# Mutating a minibinder against a DUF370 domain-containing protein

The target was a DUF370 domain-containing protein from Bacillota.

Target sequence: MFLHLGGDVSVSTKELIAILDMSLTARSGATGEYLKAIREDGLVKDVSGGSPKSIVITDGHVYLSAISPLTLKRRAECGGLPPEGMPEEEV

Starting minibinder: NYEKEVKKIAEEFVERLLENIENGNEGVFFEFYDDDGNGKPYAYFSLNRRPERLREALKKFLAELEEEEEEELTIADIIIALALYLKAALQ

Folding the sequences together gives this model.
């Protein structure tokens, strides 16, 4: 099962650990410092086009996605497909 | 002391996550909120892992959290710490 994160990038839901709101970087200096450190190590894939809403923690890379945490969570629950008729916070 | 209250809230969150795993909850995600008045979750943690490994990792995280003496922890700090801990422990 795969979850689309944007930019033609998908991750296996079996490798998914957490989906975090990007606003955590404003609420936690530790979050910001972590992202800075792993970005310098090449472990972050920004697939948001520079406007991230979500930090996606996986077994491998950490992804920055323009898709909201709620939308990603609901897609993962529905096998990666957007639920019909539900609110969406795409880009 | 607000820092002691934050740690207690985080411990209760981890314990509730453990309870969901032990009860065989088939949900894909567990929601974590920061108290900002919106009721919107700031994190979703995947339950789509082998339950025995996830349980052991969470118990170890809880034990370390209970021994933590950091005075400036926030809920957001603990959210990222949990996500990173699981990333390391579930490899």
């Amino acid at each position: 099962m795969f979850l689309h994160l944007g930019g033609d990038v998908s991750v296996s839901t079996k490798e998914l650990i957490a989906i975090l709101d990007m606003s955590l970087t404003a609420r936690s200096g530790a979050t910001g410092e972590y992202l800075k450190a792993i970005r310098e190590d090449g472990l972050v894939k920004d697939v948001s086009g520079g406007s991230p809403k979500s930090i996606v923690i996986t077994d491998g890379h950490v992804y920055l996605s323009a898709i909201s945490p709620l939308t990603l969570k609901r897609r993962a629950e529905c096998g990666g497909l957007p639920p019909e008729g539900m609110p969406e916070e795409e880009v | 002391n607000y820092e002691k209250e934050v740690k207690k809230i985080a411990e209760e969150f981890v314990e509730r996550l453990l309870e969901n795993i032990e009860n065989g909850n088939e949900g894909v995600f567990f929601e974590f909120y920061d108290d900002d008045g919106n009721g919107k979750p700031y994190a979703y943690f995947s339950l789509n892992r082998r339950p025995e490994r996830l349980r052991e990792a969470l118990k170890k995280f809880l034990a370390e959290l209970e021994e933590e003496e950091e005075e400036e922890l926030t809920i957001a700090d603990i959210i990222i710490a949990l996500a990173l801990y699981l990333k390391a422990a579930l490899q």

All structures and effects on binding described here were computed by structure prediction rather than measured.

## Round 1: R49Y + I80Y + A83L

In the starting design, the first incumbent, loop residue R49 formed a salt bridge with target D59 and hydrogen bonds to the target backbone at K14 and E15. In binder helix 4, I80 lay against target T31, while A83 grazed target L20 and its neighbors.

Computed binding went down sharply. Y49 hydrogen-bonded to target D59 but lost the backbone bonds, Y80 reached target A30 and Y34, and L83 met target L20. Enlarging two nearby helix residues may have crowded the interface.

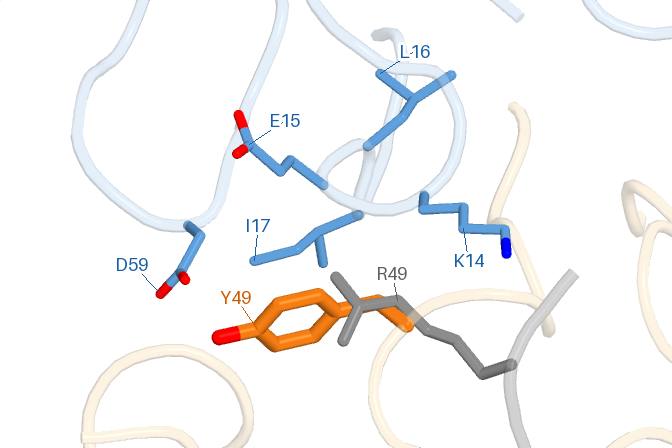
R49Y near target K14, E15 and D59, with the old side chain gray, the new one orange and target residues blue. Only one of the repeated predictions is pictured each time, with dashes for its possible hydrogen bonds; the text follows the consensus of the predictions, so the two can differ.

## Round 2: Y42V + L84Y + K87T

Y42, in binder strand 2, paired with the backbone of target D21 and touched target L24 and R27. In helix 4, L84 rested on target Y34, and K87 crossed target I17 and I57 to hydrogen-bond with the T58–G60 backbone.

The result was a drop in computed binding. V42 kept the pairing but lost target R27, Y84 stayed on target Y34, and T87 hardly reached the target. The two shortened side chains perhaps gave up more than Y84 could replace.

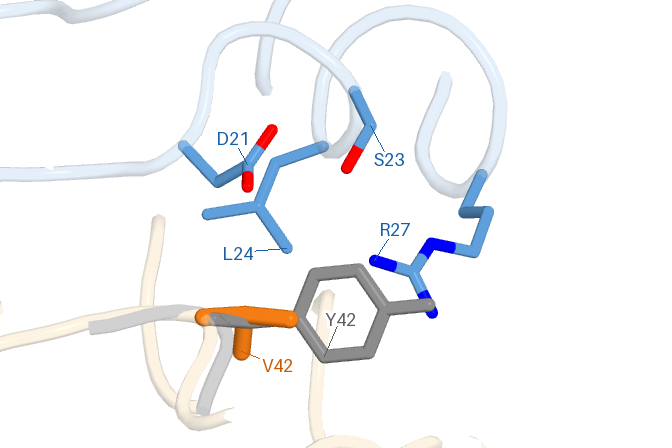
Y42V beside target D21, L24 and R27.

## Round 3: A76L + K87A + Q91P

Helix residue A76 sat against target R27 and S28. K87 and the terminal Q91 both hydrogen-bonded to the target loop around D59.

Computed binding fell. L76 traded target S28 for L24, while A87 and P91, which have no side-chain donors, only brushed the target. Releasing that loop from both positions was a plausible cost.

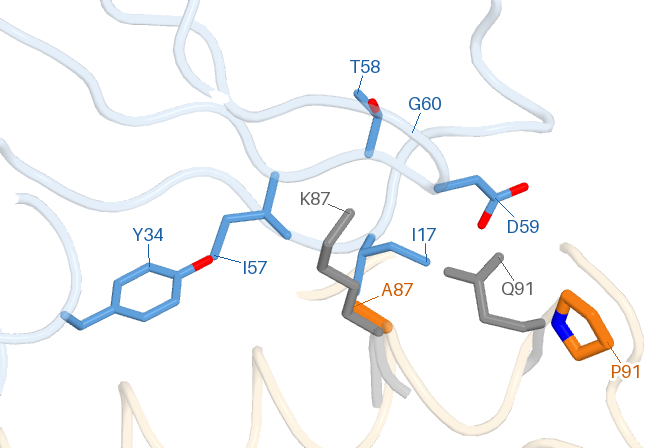
K87A + Q91P near target I57, T58, D59 and G60.

## Round 4: K40I + Y42E + K87R

Strand residue K40 had no lasting target contact, Y42 touched target D21, L24 and R27, and K87 held the target's T58–G60 loop.

Computed binding was essentially unchanged. I40 made only glancing contacts, and E42 kept the strand pairing despite placing a negative charge near target D21. R87, long and positive like lysine, preserved most of the old contacts, which probably made it an easy substitute.

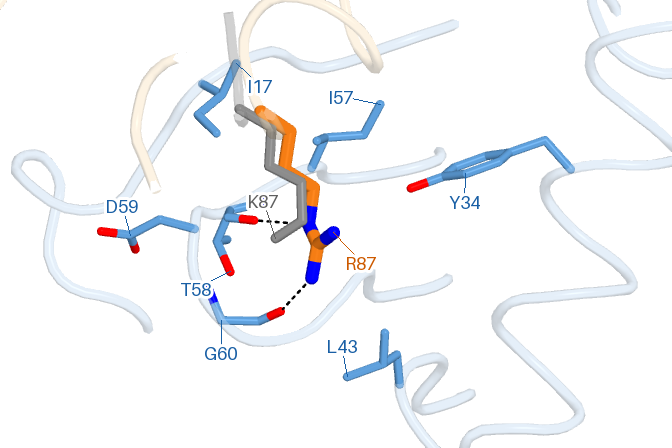
K87R among target I17, I57, T58 and G60.

## Round 5: R49F + L84W + K87T

R49 was salt-bridged to target D59, L84 touched target Y34, and K87 bonded to the target backbone near D59.

Computed binding held level. F49 lay against target E15, I17 and D59, W84 covered target E33 and Y34, and T87 hydrogen-bonded to target Y34. The new aromatic surface may have offset the lost polar bonds.

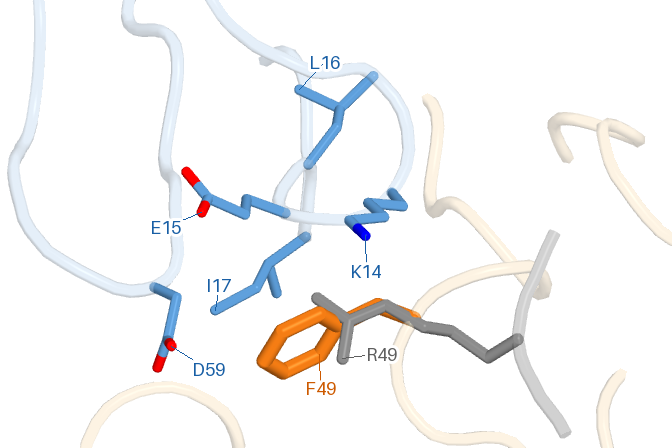
R49F beside target E15, I17 and D59.

## Round 6: D36A + Y44K + A83G

Binder loop residue D36 formed a salt bridge with target R27. Y44, in strand 2, paired with target I19 and laid its ring against target P69, L70 and K73. A83 lightly touched the target.

Down went computed binding. A36 lost the salt bridge, and K44 kept the pairing but left the ring's partners. Lysine probably suited the neighborhood of positive target K73 poorly, and glycine at 83 may have loosened the helix.

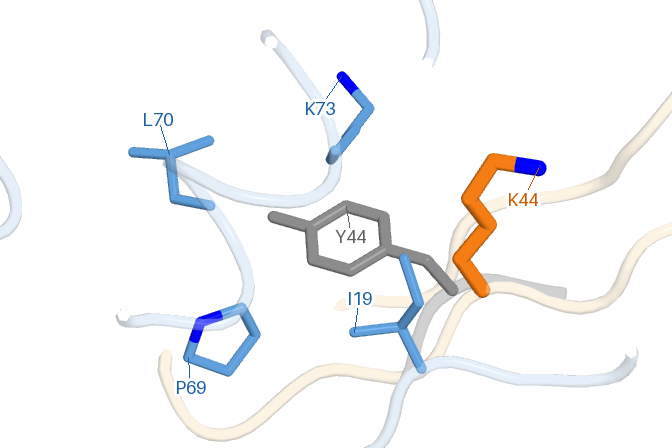
Y44K near target I19, P69, L70 and K73.

## Round 7: V28F + L84F + L86Y

V28, in binder strand 1, touched target E77. L84 contacted target Y34, and L86 skimmed target I17.

Computed binding barely moved. F28 had no stable partner, Y86 settled on target I17, and F84 spread across target Y34, L35, I38, I57 and V62. That hydrophobic patch evidently had room for a ring, although losses at binder F29 may have canceled any benefit.

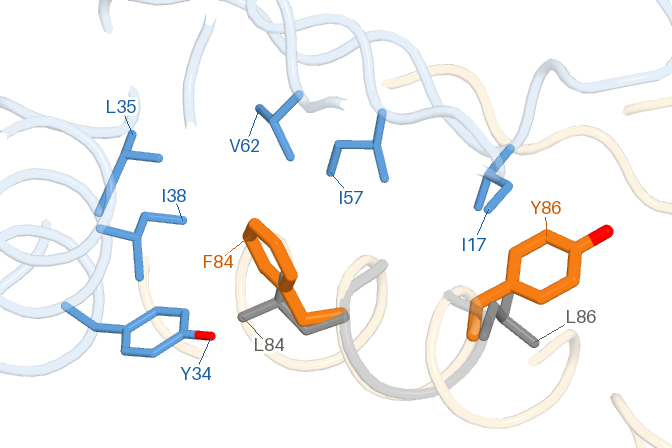
L84F + L86Y against target I17, Y34, L35, I38, I57 and V62.

## Round 8: F45V + I80N + Q91Y

F45, in strand 2, rested on target A18. I80 touched target T31, and Q91 hydrogen-bonded to the backbone of target D59.

Computed binding declined. The binder shifted on the target, V45 lost target A18, and Y91 touched target D59 without the bond. N80 gained a hydrogen bond to target T31, which apparently could not make up for the reduced hydrophobic surface.

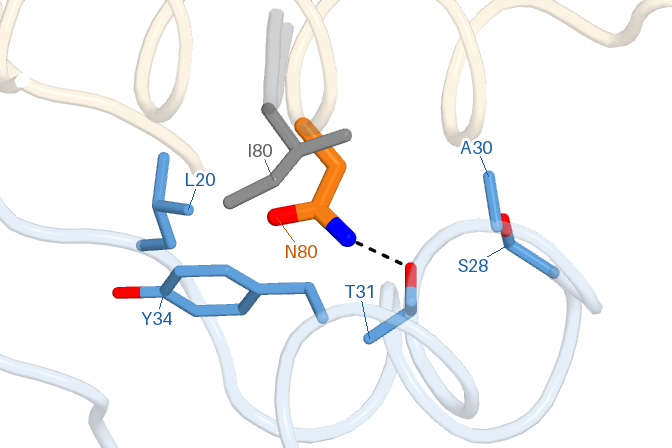
I80N beside target S28, T31 and Y34.

## Round 9: V28Y + R49E + A76Y

V28 contacted target E77, R49 paired with the charge of target D59, and A76 lay against target R27 and S28.

There was little change in computed binding. Y28 found no partner, E49 touched only target K14, and Y76 met target L24 and hydrogen-bonded to target R27. That even a charge reversal was tolerated suggested the salt bridge at 49 was dispensable.

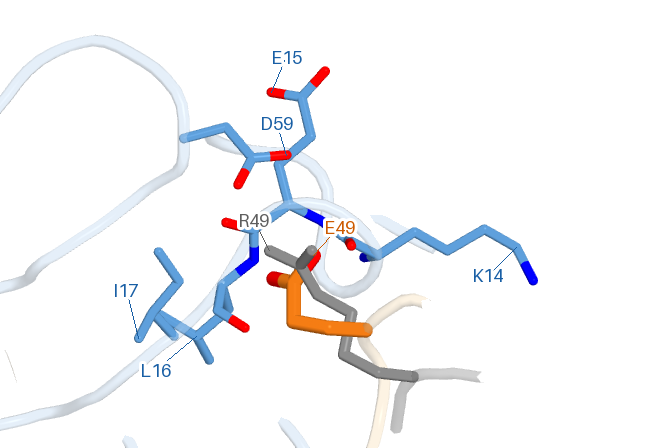
R49E near target K14, E15 and D59.

## Round 10: Y44K + A76K + A83S + L84P

Y44 lay against target P69, L70 and K73. Along helix 4, A76 touched target R27 and S28, A83 grazed target L20, and L84 met target Y34.

Computed binding plunged, and the binder could not be placed reliably. Proline probably disrupted the helix, and both lysines may have been repelled by nearby positive target residues.

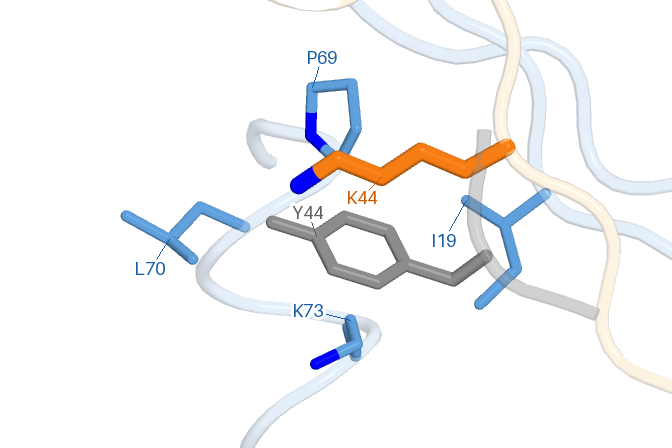
Y44K at the site of target I19, P69, L70 and K73.

## Round 11: F45G + I80S + Q91N

F45 and I80 supplied nonpolar contacts to target A18 and T31, respectively, and Q91 bonded to target D59.

A steep fall in computed binding followed, with no dependable model of the complex. Removing two large hydrophobic side chains likely hollowed out the interface, and glycine also tends to weaken a strand.

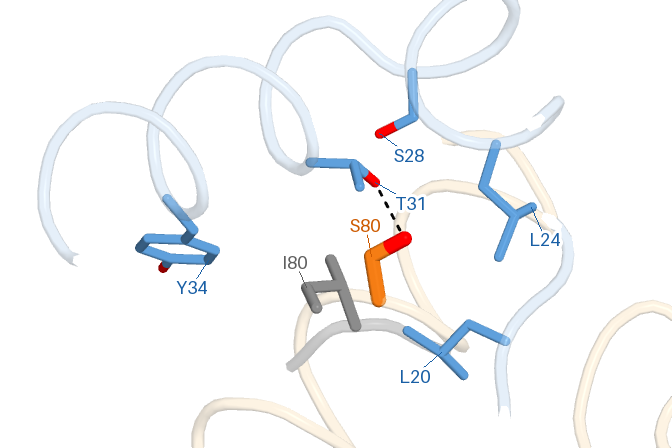
I80S at the site of target L20, L24, T31 and Y34.

## Round 12: K40I + P41G + K87M

At the start of strand 2, K40 made no persistent contact and P41 brushed target D21. K87 crossed target I17 and I57 to the T58–G60 backbone.

Computed binding went up, and this design became the incumbent. The binder shifted, with I40 touching target R27 and bonding through its backbone to target S23. M87 lay against target I17, I57 and D59–V62, where an uncharged, flexible chain plausibly suited the hydrophobic residues. Since K40I had brought no net gain in round 4, glycine may have helped the strand settle, but no mutation was tested alone.

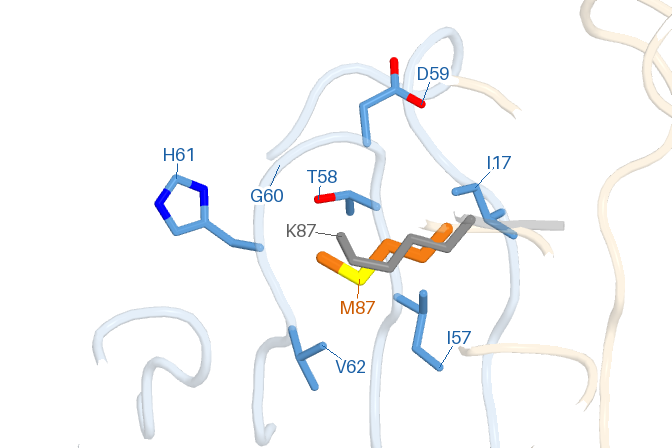
K87M among target I17, I57, H61 and V62.

## Round 13: F45W + S46Q + A76V + M87L

In the new incumbent, F45 touched target A18 and L20, and S46 touched target L16 while pairing with I17. A76 met target L24, R27 and S28, and M87 spanned target I17, I57 and D59–V62.

Computed binding dropped heavily. Every replacement lost partners: W45 left target L20, Q46 left L16, V76 kept only L24, and L87 kept only I57 and V62. The bulkier or branched shapes probably fitted less closely.

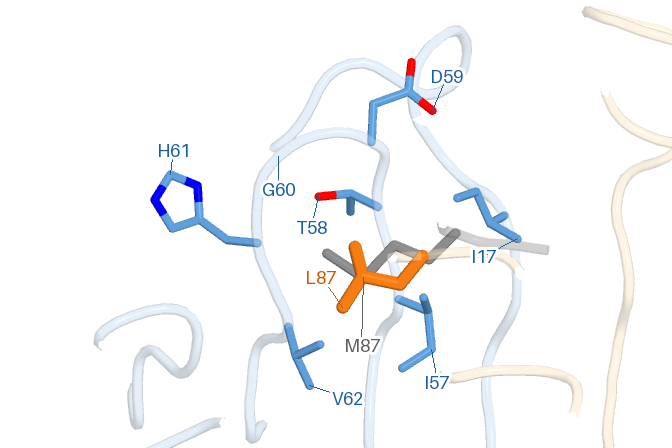
M87L near target I17, I57 and V62.

## Round 14: F45P + A76S + L84M + L86E

F45 covered target A18 and L20, and A76 met target L24, R27 and S28. L84 lay on target Y34 and L35, and L86 on target I17.

Computed binding went far down, leaving the binder's position uncertain. Proline may have distorted the pairing strand, while glutamate put a charge where a hydrophobic contact had been.

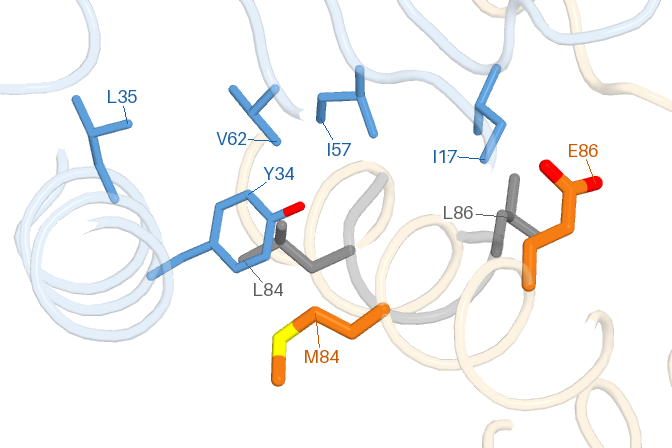
L84M + L86E at the site of target I17, Y34 and L35.

## Round 15: E26K + F29L + Y42V

Binder loop residue E26 had no regular partner. F29, in strand 1, touched target L70 and K73, while Y42 now contacted the target through backbone bonds to D21.

Computed binding rose, making this the incumbent. K26 hydrogen-bonded to the backbone of target E77, L29 kept both partners, and V42 retained its bonds and added target P69. Y42V had been part of a decline in round 2, but the tyrosine had since lost its hold on target L24 and R27, so strand-favoring valine probably cost little.

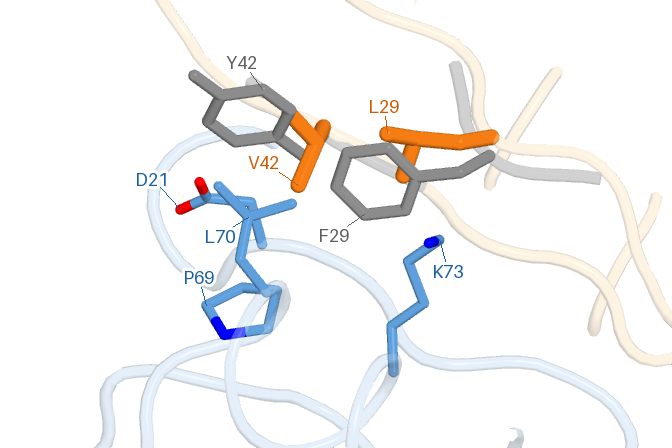
Y42V + F29L beside target D21, P69, L70 and K73.

## Round 16: L29M + R49K + D77S

L29 touched target L70 and K73, and R49 bonded to target K14, E15 and D59. D77, in helix 4, hydrogen-bonded to the backbone of target G29, A30 and T31.

This time computed binding slipped down. M29 kept its contacts and K49 retained the salt bridge without the backbone bonds, but S77 lost its whole network. Aspartate can cap the exposed amides at the start of a target helix, so its removal was the likeliest cause.

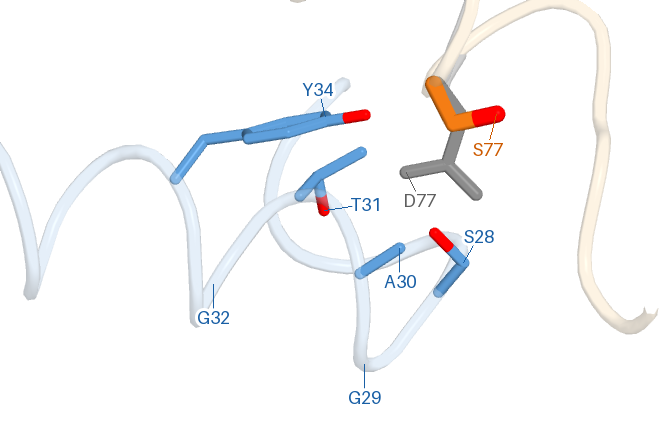
D77S beside target S28, G29, A30 and T31.

## Round 17: I40T + Y44N + A81Q + L84M

I40 touched target R27, and Y44 lay against target I19, K73 and E77, hydrogen-bonding to the last. Helix residue A81 skimmed target T31, and L84 covered target Y34 and L35.

Computed binding sank steeply. T40 lost target R27, N44 kept only the strand pairing and target K73, and M84 moved to target I38 and I57. Q81 gained a hydrogen bond to target Y34, apparently too little to replace the lost packing.

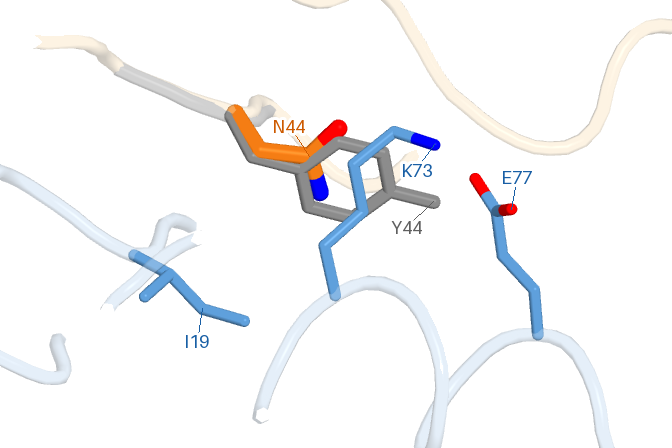
Y44N near target I19, K73 and E77.

## Round 18: E3L + V42P + R49H

E3 had no consistent target contact. V42 paired with target D21 and touched P69, and R49 bonded to target K14, E15 and D59.

Computed binding stayed about level, so the incumbent remained. L3 made no contact, and P42 still paired with target D21, presumably through its carbonyl. H49 bonded to the backbone of target L16 and touched I17, apparently a fair exchange for arginine's contacts.

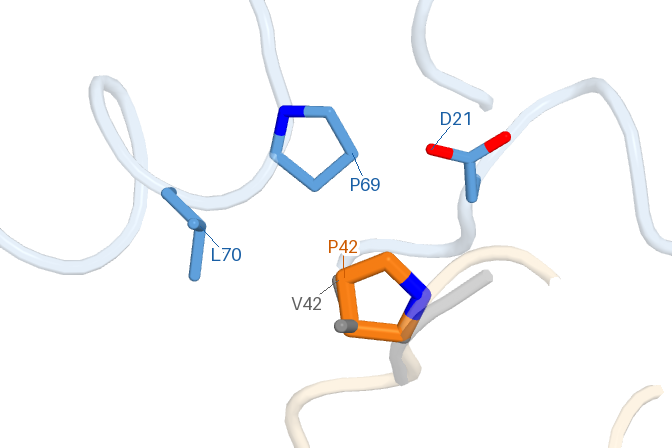
V42P beside target D21, P69 and L70.

## Round 19: I9T + R16I + F32L + R49H

I9 and R16, in binder helix 1, had no steady target partners. F32, in strand 1, touched target L24, and R49 bonded to target K14, E15 and D59.

Computed binding climbed, and the mutations were kept. T9 and I16 made no lasting contact, L32 stayed on target L24, and H49 again engaged target L16 and I17. Binder D34 gained a salt bridge with target R27. Because R49H had accompanied no gain in round 18, the contacts did not clearly explain the rise.

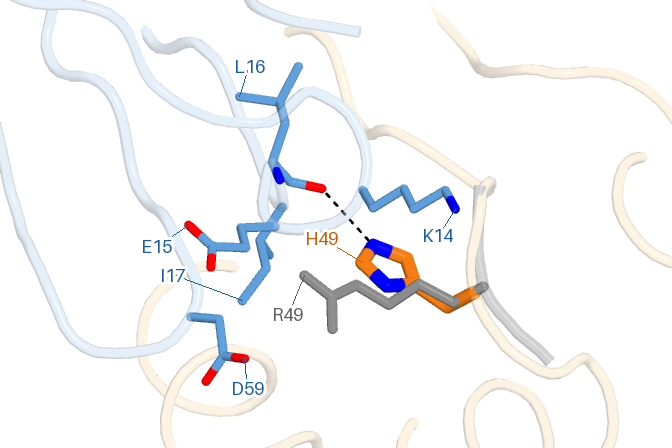
R49H near target L16, I17 and D59.

## The resulting design

The best design overall came from round 19 and carried I9T + R16I + E26K + F29L + F32L + K40I + P41G + Y42V + R49H + K87M. Its computed binding was far above that of the start, and its interface was predicted with confidence.

Final sequence: NYEKEVKKTAEEFVEILLENIENGNKGVLFELYDDDGNGIGVAYFSLNHRPERLREALKKFLAELEEEEEEELTIADIIIALALYLMAALQ

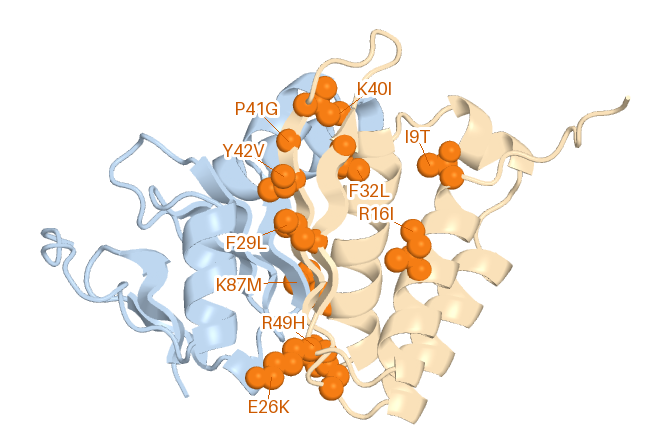
The final complex, with the target pale blue, the binder pale orange and side chains that differ from the start as orange spheres.

## What the target wants from a binder

The predictions favored a binder strand pairing through residues 42, 44 and 46 with target D21, I19 and I17. Tyrosine at 44 and phenylalanine at 45 supplied the packing, and every round that replaced either lowered computed binding. Positions 42 and 49 accepted varied side chains.

They also favored a closely fitted helix: small A83 against target L20, I80 against target L24, T31 and L35, a large hydrophobic residue at 84 on target Y34, and flexible M87 against target I17, I57 and V62. Binder D77 capped the target helix at G29–T31, and binder D34 paired with target R27.

Since mutations always came in groups, these preferences remain inferences. The predictions argued against proline at 45 or 84, small or polar residues at 44, 45 and 80, methionine at 84, and trading hydrophobic packing for an isolated hydrogen bond.